Scientist: What surface does the binder cover on this target, the ArnR1-like winged helix-turn-helix domain-containing protein from Clostridium homopropionicum? Here are the sequences.

Target: MVTELFLNEIYNRISYLAYLYENRTSSINYDKNRISVFNFNLLIKKGYIEVYEDNENKLVTITEKGIEFILSHIEDFKKVS

Starting antibody Fv: VH: QVQLVQSGAEVKKPGSSVKVSCKASGGSIDNLLISWVRQAPGQGLEWMGWILRFFDAVNYAQKFQGRVIITADESSNTAYMELNSLKSEDTAVYYCAKGIGFMLSPNHFAFSFALDIWGQGTMVTVSS VL: DIVLTQTPLSLPVSLGDQASISCRSSQSFQDSNGISSSHWYLQKPGQSPKLLIYKVSERFSGVPDRFSGSGSGTDFTLKISRVEAEDLGVYFCSQTIELGYVTFGAGTKLELK

In silico complex, binder last:
Amino acid sequence: MVTELFLNEIYNRISYLAYLYENRTSSINYDKNRISVFNFNLLIKKGYIEVYEDNENKLVTITEKGIEFILSHIEDFKKVS
Amino acid sequence: QVQLVQSGAEVKKPGSSVKVSCKASGGSIDNLLISWVRQAPGQGLEWMGWILRFFDAVNYAQKFQGRVIITADESSNTAYMELNSLKSEDTAVYYCAKGIGFMLSPNHFAFSFALDIWGQGTMVTVSS
Amino acid sequence: DIVLTQTPLSLPVSLGDQASISCRSSQSFQDSNGISSSHWYLQKPGQSPKLLIYKVSERFSGVPDRFSGSGSGTDFTLKISRVEAEDLGVYFCSQTIELGYVTFGAGTKLELK
Repeated sequence: MVTELFLNEIYNRISYLAYLYENRTSSINYDKNRISVFNFNLLIKKGYIEVYEDNENKLVTITEKGIEFILSHIEDFKKVS
Repeated sequence: QVQLVQSGAEVKKPGSSVKVSCKASGGSIDNLLISWVRQAPGQGLEWMGWILRFFDAVNYAQKFQGRVIITADESSNTAYMELNSLKSEDTAVYYCAKGIGFMLSPNHFAFSFALDIWGQGTMVTVSS
Repeated sequence: DIVLTQTPLSLPVSLGDQASISCRSSQSFQDSNGISSSHWYLQKPGQSPKLLIYKVSERFSGVPDRFSGSGSGTDFTLKISRVEAEDLGVYFCSQTIELGYVTFGAGTKLELK
């Protein structure tokens, strides 16, 4: 049970980065339904995403570090050429 | 391309500890899933655990829970495996290896891996 | 725990022979899309293991096409169509159970007669 909850947190972080990677040419607002505040702040702290606040919008962008993780470890994304 | 270079061979006494290093190049240790696998002389492969600093996450095989500590240091780009309370049966070659990840199911958000890049191995001999 | 049973444990061959190695798991694991996390590694004498095949049948980069993997459910097979000297060594099958744990078979030694 504890191990299962831990893995779900990891899966959610990877899933969110994959979502941002697939939508990296779009402006994306922070969505609490896609990722918890804790995991969102962790990705900011680790430098995998950036946030711009503008007139009450929280626009989210994946960083080069985040893209590098996705392309290095998720085979499904490596075939984009 | 990612490469993994491990620390040199060690000779240890029973009851002591060993800490093996695994230095990465061609990628950031924080982004790599690093597994540790050991091989006793003439024996097969035994998985010990992994670290993924990207998520501040570690996972240990049940057999080693409580005796193994796997860490990583971004400033030196190095992962470490520390094995405590050494016994003669811990004599083995210890490998670090990098994961290559793939999605099992997008709808399930399941993720798995194989071990694509291996370090050269570190012989640890435990003898009195 | 999942146990992987490899057969044979030793496989003497002549160069140019076809070789076949079986791996049987004690439990079936597949995701809802049928993707299995079953892999094959080769450890040549004095070397680290190297990935040959992952996800049952996907050849890793640089692996010659004489290597093929197949299987489903609990039964997986590695085939070498024409054994070369560089193929000699110990072959391990492996399964990765999501991020939870990794297991290996006992190995099959491919050696000259």

Colleague: It is a mostly helical surface, mixing hydrophobic and charged side chains. Every structure and change in binding here is computed, not measured. Numbering is sequential along each chain, and VH and VL mark the binder's residues.

Scientist: As a first step, does VH F54L + VH G99E + VL L99D reduce how well the binder holds the target?

Colleague: No, the predicted hold is about the same. Neither the starting design nor this variant has a reliable pose, so there are no contacts to compare. We keep the start.

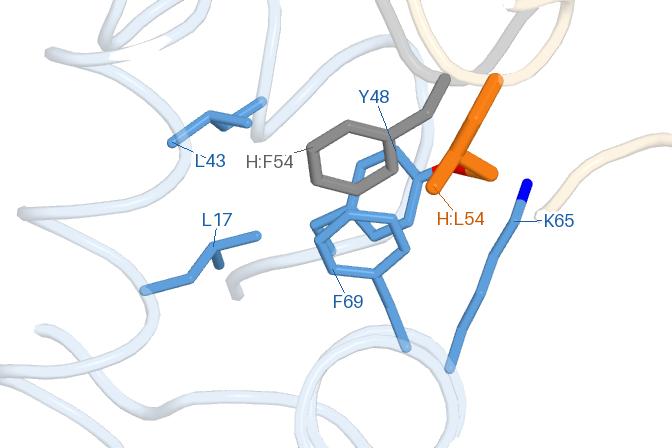
VH F54L near target L17, L43, Y48 and F69, with the old side chain gray, the new one orange and target residues blue. Throughout, dashed lines are the polar contacts of just the one model drawn; the discussion ignores those that don't recur across predictions.

Scientist: Does VH N31D + VH F109P + VH F111Y reduce affinity?

Colleague: No, predicted affinity stays roughly as it is. These substitutions in CDR-H1 and CDR-H3 leave the binder's placement uncertain, and none is kept.

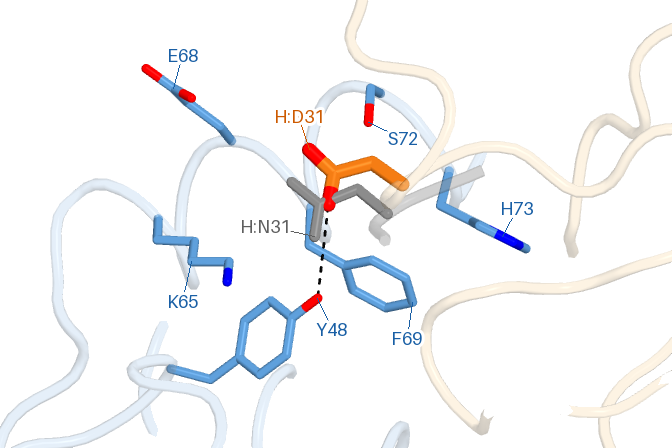
VH N31D near target Y48, K65, F69 and H73.

Scientist: Is VH D30I + VH L32M + VH D56Q a stronger binder?

Colleague: No, it is predicted to be weaker. It removes negative charge from CDR-H1 and CDR-H2, but without a trustworthy pose the cause is unclear.

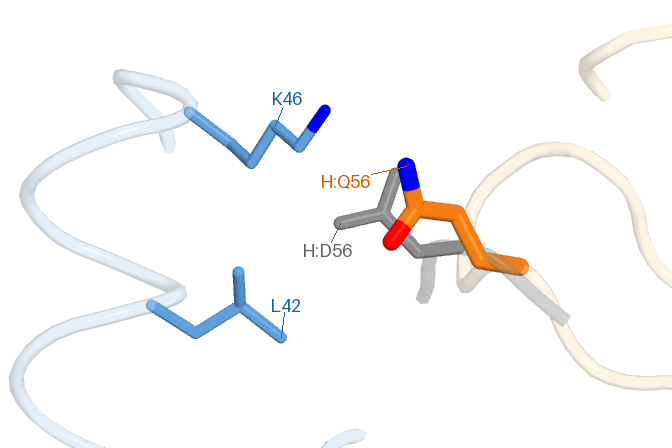
VH D56Q near target L42 and K46.

Scientist: Is VH F55K + VL L99E stronger than the best design so far?

Colleague: No, it is computed to be weaker than the start. Charges replace hydrophobic side chains in CDR-H2 and CDR-L3, though no dependable contacts show which matters.

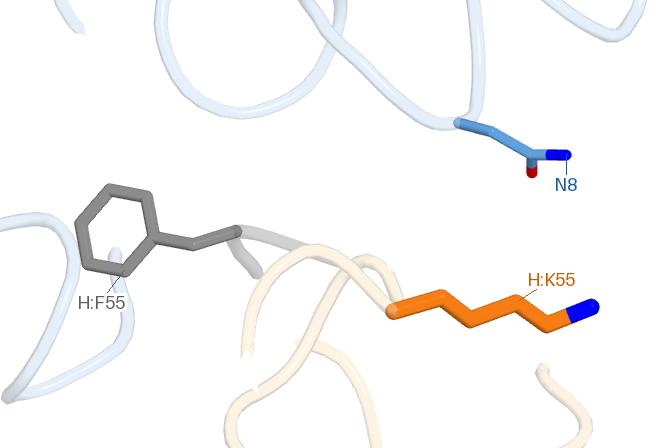
VH F55K near target N8, with the old binder laid onto the new pose.

Scientist: Does VH F54R + VH D56N + VH V58T hold on more tightly?

Colleague: Seemingly not; its predicted grip loosens. CDR-H2 loses an aromatic ring and becomes more positive, but the pose remains unresolved.

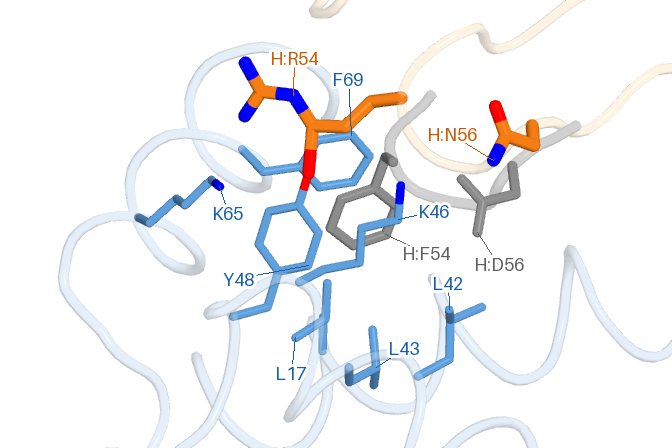
VH F54R + VH D56N near target L17, L43, K46, Y48 and F69.

Scientist: Does VH F102H + VH F111E reduce the hold?

Colleague: Yes, the modelled hold is reduced. CDR-H3 trades phenylalanines for polar side chains, again without reliable contacts to explain the result.

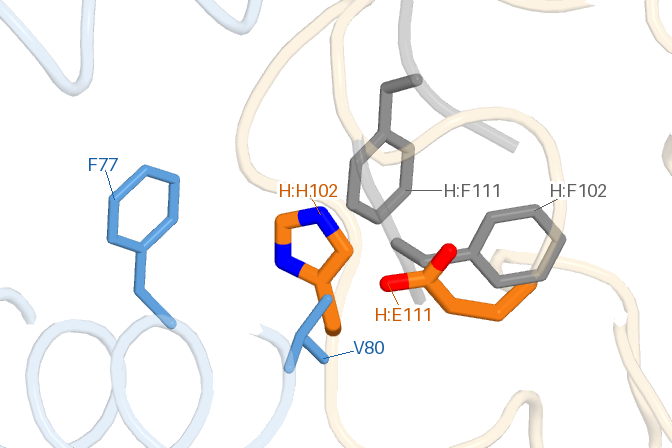
VH F102H + VH F111E near target F77 and V80, with the old binder laid onto the new pose.

Scientist: Does VH L52Y + VL K55N reduce affinity?

Colleague: No, predicted affinity is about unchanged. There are contacts to read, though: VH Y52 in CDR-H2 rests against target F69 and hydrogen-bonds to H73, while VL N55 in CDR-L2 makes no lasting contact. The start remains the best design so far.

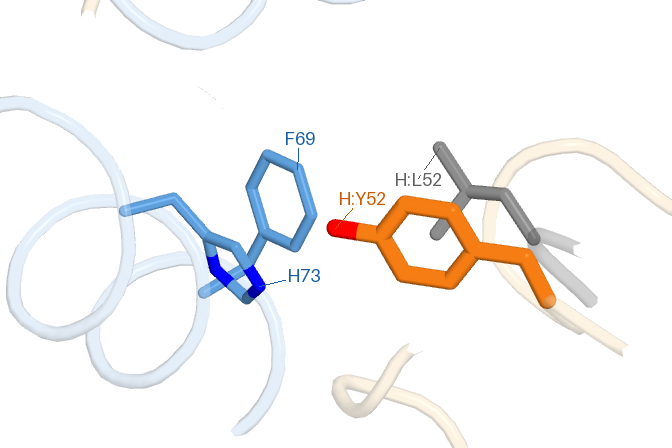
VH L52Y beside target F69 and H73.

Scientist: Is VH F55R + VH G101S + VH A110W a stronger binder?

Colleague: No, the prediction is weaker binding, with an uncertain pose. Both variants with a positive charge at VH 55 fare worse, but each carries other substitutions, so that charge cannot be singled out.

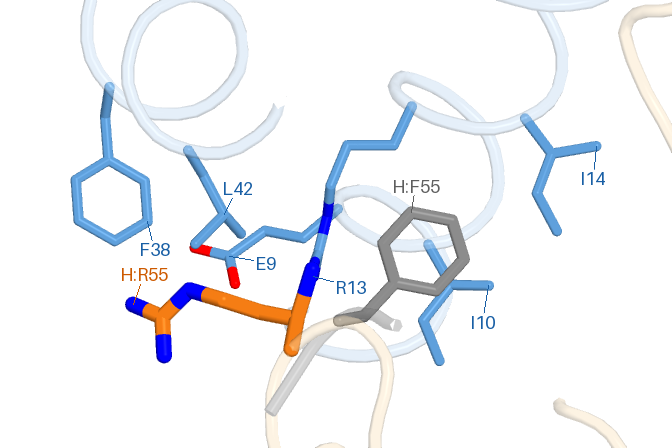
VH F55R near target E9, I10, R13 and I14.

Scientist: Is VH I100W + VH P106Q stronger than the best design so far?

Colleague: Yes, it is predicted to be stronger, and it settles into a defined pose. In CDR-H3, VH W100 lies against target H73, E75 and K78, while VH Q106 only grazes Y11. The broad indole ring plausibly provides a useful contact surface, although this step cannot divide the credit. Both substitutions carry forward.

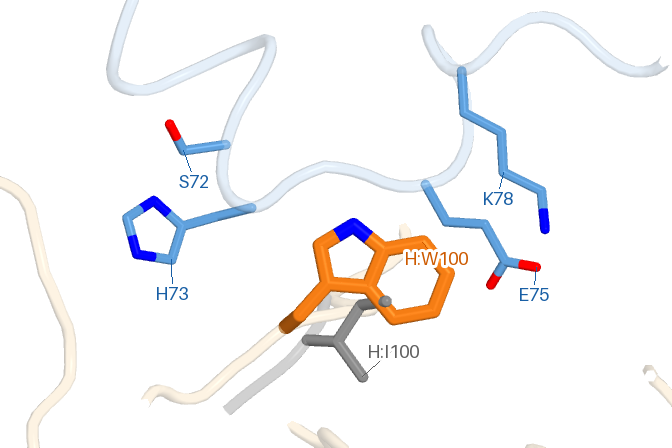
VH I100W beside target S72, H73, E75 and K78.

Scientist: Does VH F54W + VH D56Y + VH F109L hold on more tightly?

Colleague: Seemingly not; the modelled grip loosens and the pose becomes unreliable. Beforehand, VH F54 nestles among target R13, I14, L17, L43, Y48 and F69, VH D56 forms a salt bridge with K46, and VH F109 contacts I10, Y11 and I14. Tryptophan may crowd that pocket, and tyrosine cannot supply the charge pair, but their effects are entangled.

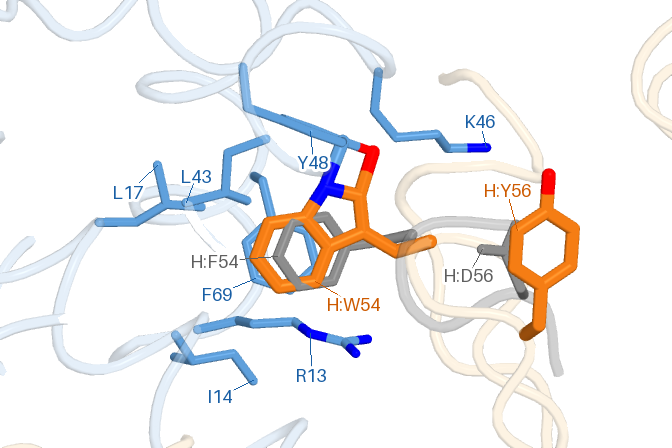
VH F54W + VH D56Y near target R13, L17, L43, K46, Y48 and F69.

Scientist: Does VH M103K + VH F109P + VL G100R reduce the hold?

Colleague: No, the predicted hold becomes firmer. In CDR-L3, where VL G100 has no steady contact, arginine reaches target V2 and forms a salt bridge with E4. VH M103 leans on target E75, whereas lysine only brushes E75 and D76. VH P109 keeps Y11 but gives up I10 and I14, and VH F111 gains Y11. The new charge pair may help, though nothing isolates it. All three are kept.

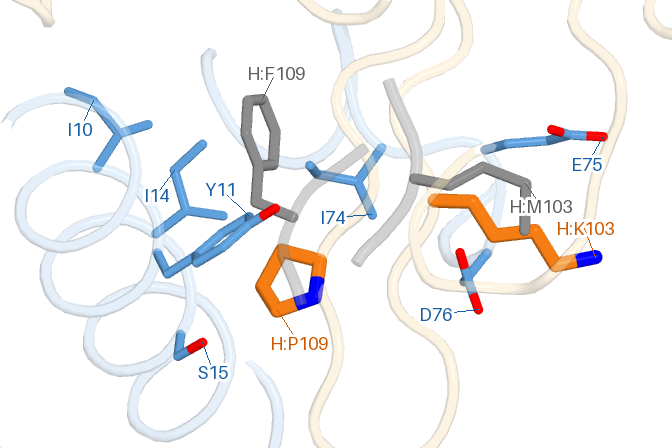
VH F109P + VH M103K near target I10, Y11, I14, E75 and D76.

Scientist: Does VH K103R + VL R100L reduce affinity?

Colleague: Yes, predicted affinity falls. VH R103 gains a salt bridge with target E75, while VL L100 still touches V2 but loses the bridge to E4. Nearby, VH W50 picks up target V2 and VL L99 shifts from V2 to L7. I infer that pairing with E4 is valuable, with the caveat that two positions change. We keep the lysine and arginine we had.

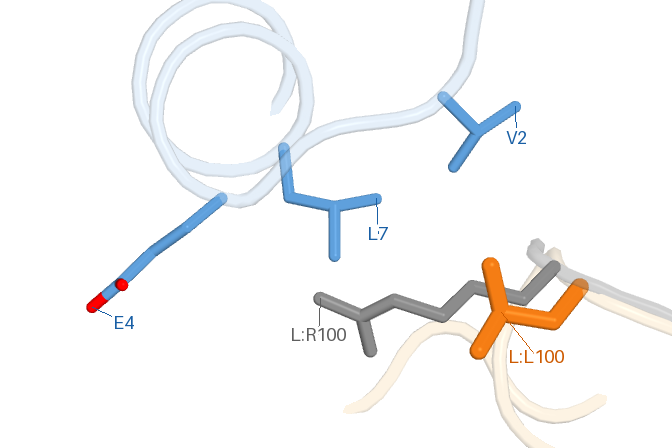
VL R100L beside target V2, E4 and L7.

Scientist: Is the VH F55N variant a stronger binder?

Colleague: Yes, stronger in the prediction. The phenylalanine in CDR-H2 touches target F6, I10 and I14; asparagine retains F6 and I10 and hydrogen-bonds to R13. VL L99 moves from target V2 to L7, and VL R100 gains a hydrogen bond to the V2 backbone. Meanwhile VH L52 loses its packing against F69, and the VH F54 backbone loses its bond to R13. A small, neutral, polar side chain may suit this border between hydrophobic and charged surface, though the wider rearrangement could also contribute. This becomes the best design so far.

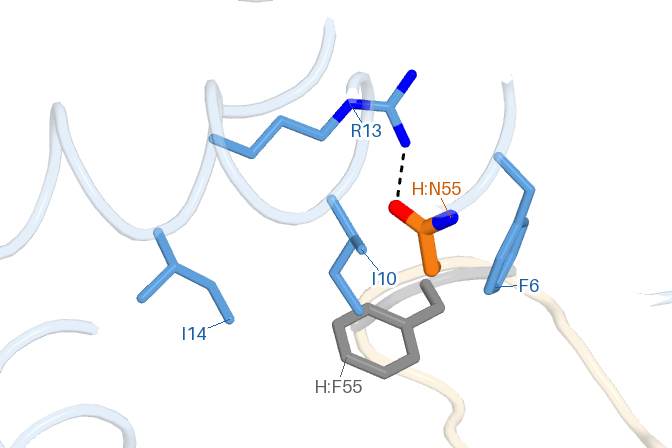
VH F55N beside target F6, I10, R13 and I14.

Scientist: Is VH N31L + VH D56E + VH L104F stronger than the best design so far?

Colleague: No, it is predicted to be far weaker. Leucine at VH 31 still lies against the target but cannot make asparagine's side-chain hydrogen bonds to Y48 and the K65 backbone. VH E56 preserves the salt bridge with target K46. VH F104 keeps I14 and I74 and adds A18, but loses the backbone bond to D76. The backbones of VH D30 and VH R53 also lose bonds to Y48 and K46, and the positive VH R53 ends up near K46. The broken hydrogen-bond network is a likely cause, though no single substitution can be blamed. None is kept.

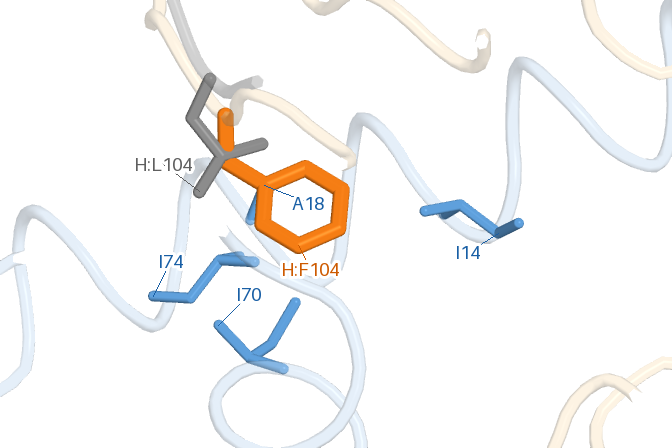
VH L104F near target I14, A18, I70 and I74, with the old binder laid onto the new pose.

Scientist: Does VH W100L hold on more tightly?

Colleague: Seemingly not; its computed grip loosens. Tryptophan covers target H73 and E75, whereas leucine finds no stable contact. The backbone hydrogen bonds from VH L33 and VH G101 to H73 also disappear, and new salt bridges from VH D30 and VH E74 to target K65 do not compensate. This lone substitution suggests that the large ring both packs and steadies the neighbouring loops, so tryptophan stays.

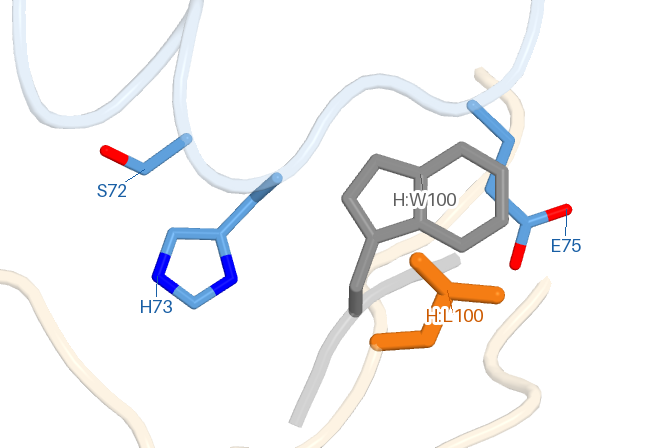
VH W100L beside target S72, H73 and E75.

Scientist: Does VL L99T reduce the hold?

Colleague: Yes, the hold is predicted to weaken. Leucine spans target L7 and I10, while the shorter, more polar threonine reaches only L7. Next door, VL R100 loses its salt bridge with E4. VH D30 gains target K65 and VH F111 gains I14, apparently too little to make up for it. In this pose, leucine probably helps position CDR-L3, and we retain it.

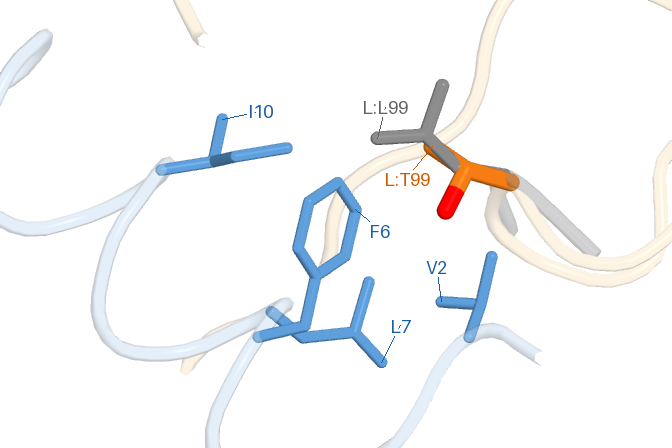
VL L99T beside target V2, F6, L7 and I10.

Scientist: Does VH L52F reduce affinity?

Colleague: No, it raises predicted affinity. Leucine only skims target I10 and F69, whereas phenylalanine packs against both, and VL E98 gains contact with L7. The larger ring probably fills space that leucine leaves open. Tyrosine also reaches F69 in the earlier step, without a gain, but that comes in a different background and alongside VL K55N. The phenylalanine is kept.

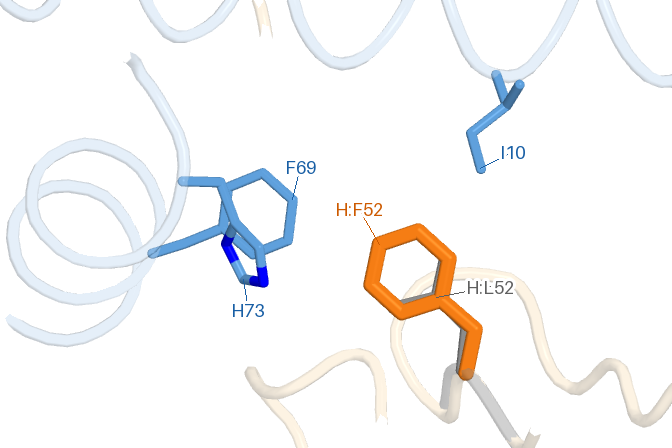
VH L52F beside target I10, F69 and H73.

Scientist: Which design is best overall?

Colleague: The one carrying VH L52F + VH F55N + VH I100W + VH M103K + VH P106Q + VH F109P + VL G100R. It is predicted to bind far better than the start, with moderate confidence in its interface.

Final design: VH: QVQLVQSGAEVKKPGSSVKVSCKASGGSIDNLLISWVRQAPGQGLEWMGWIFRFNDAVNYAQKFQGRVIITADESSNTAYMELNSLKSEDTAVYYCAKGWGFKLSQNHPAFSFALDIWGQGTMVTVSS VL: DIVLTQTPLSLPVSLGDQASISCRSSQSFQDSNGISSSHWYLQKPGQSPKLLIYKVSERFSGVPDRFSGSGSGTDFTLKISRVEAEDLGVYFCSQTIELRYVTFGAGTKLELK

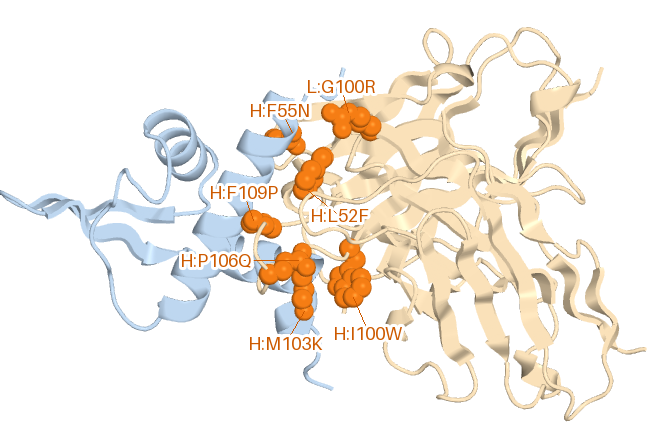
The whole final complex, with the target pale blue, the binder pale orange and side chains that differ from the start as orange spheres.

Scientist: What does this target want from a binder?

Colleague: The predictions favor aromatic side chains at the core: VH F54 in the pocket lined by target I14, L17, L43, Y48 and F69, VH F52 against I10 and F69, and VH W100 over H73 and E75. In the final model VH F102 and VH L104 extend the packing around target I74, while VL L99 covers L7 and I10.

Around that core, they favor small polar side chains: VH N31 bonding to target Y48 and the K65 backbone, and VH N55 beside F6 and I10, although its bond to R13 is absent from the final model. Charges are complementary, pairing VL R100 with target E4, VH D56 with K46, VH K103 with D76, VH D116 with K78, and VL K55 with E75.

The clearest warnings, from single substitutions, are against shrinking VH W100 or VL L99. Combined substitutions also argue, less directly, against replacing VH F54, removing the charge at VL 100, or gaining hydrophobic contact at the expense of the hydrogen bonds around VH N31 and VH L104.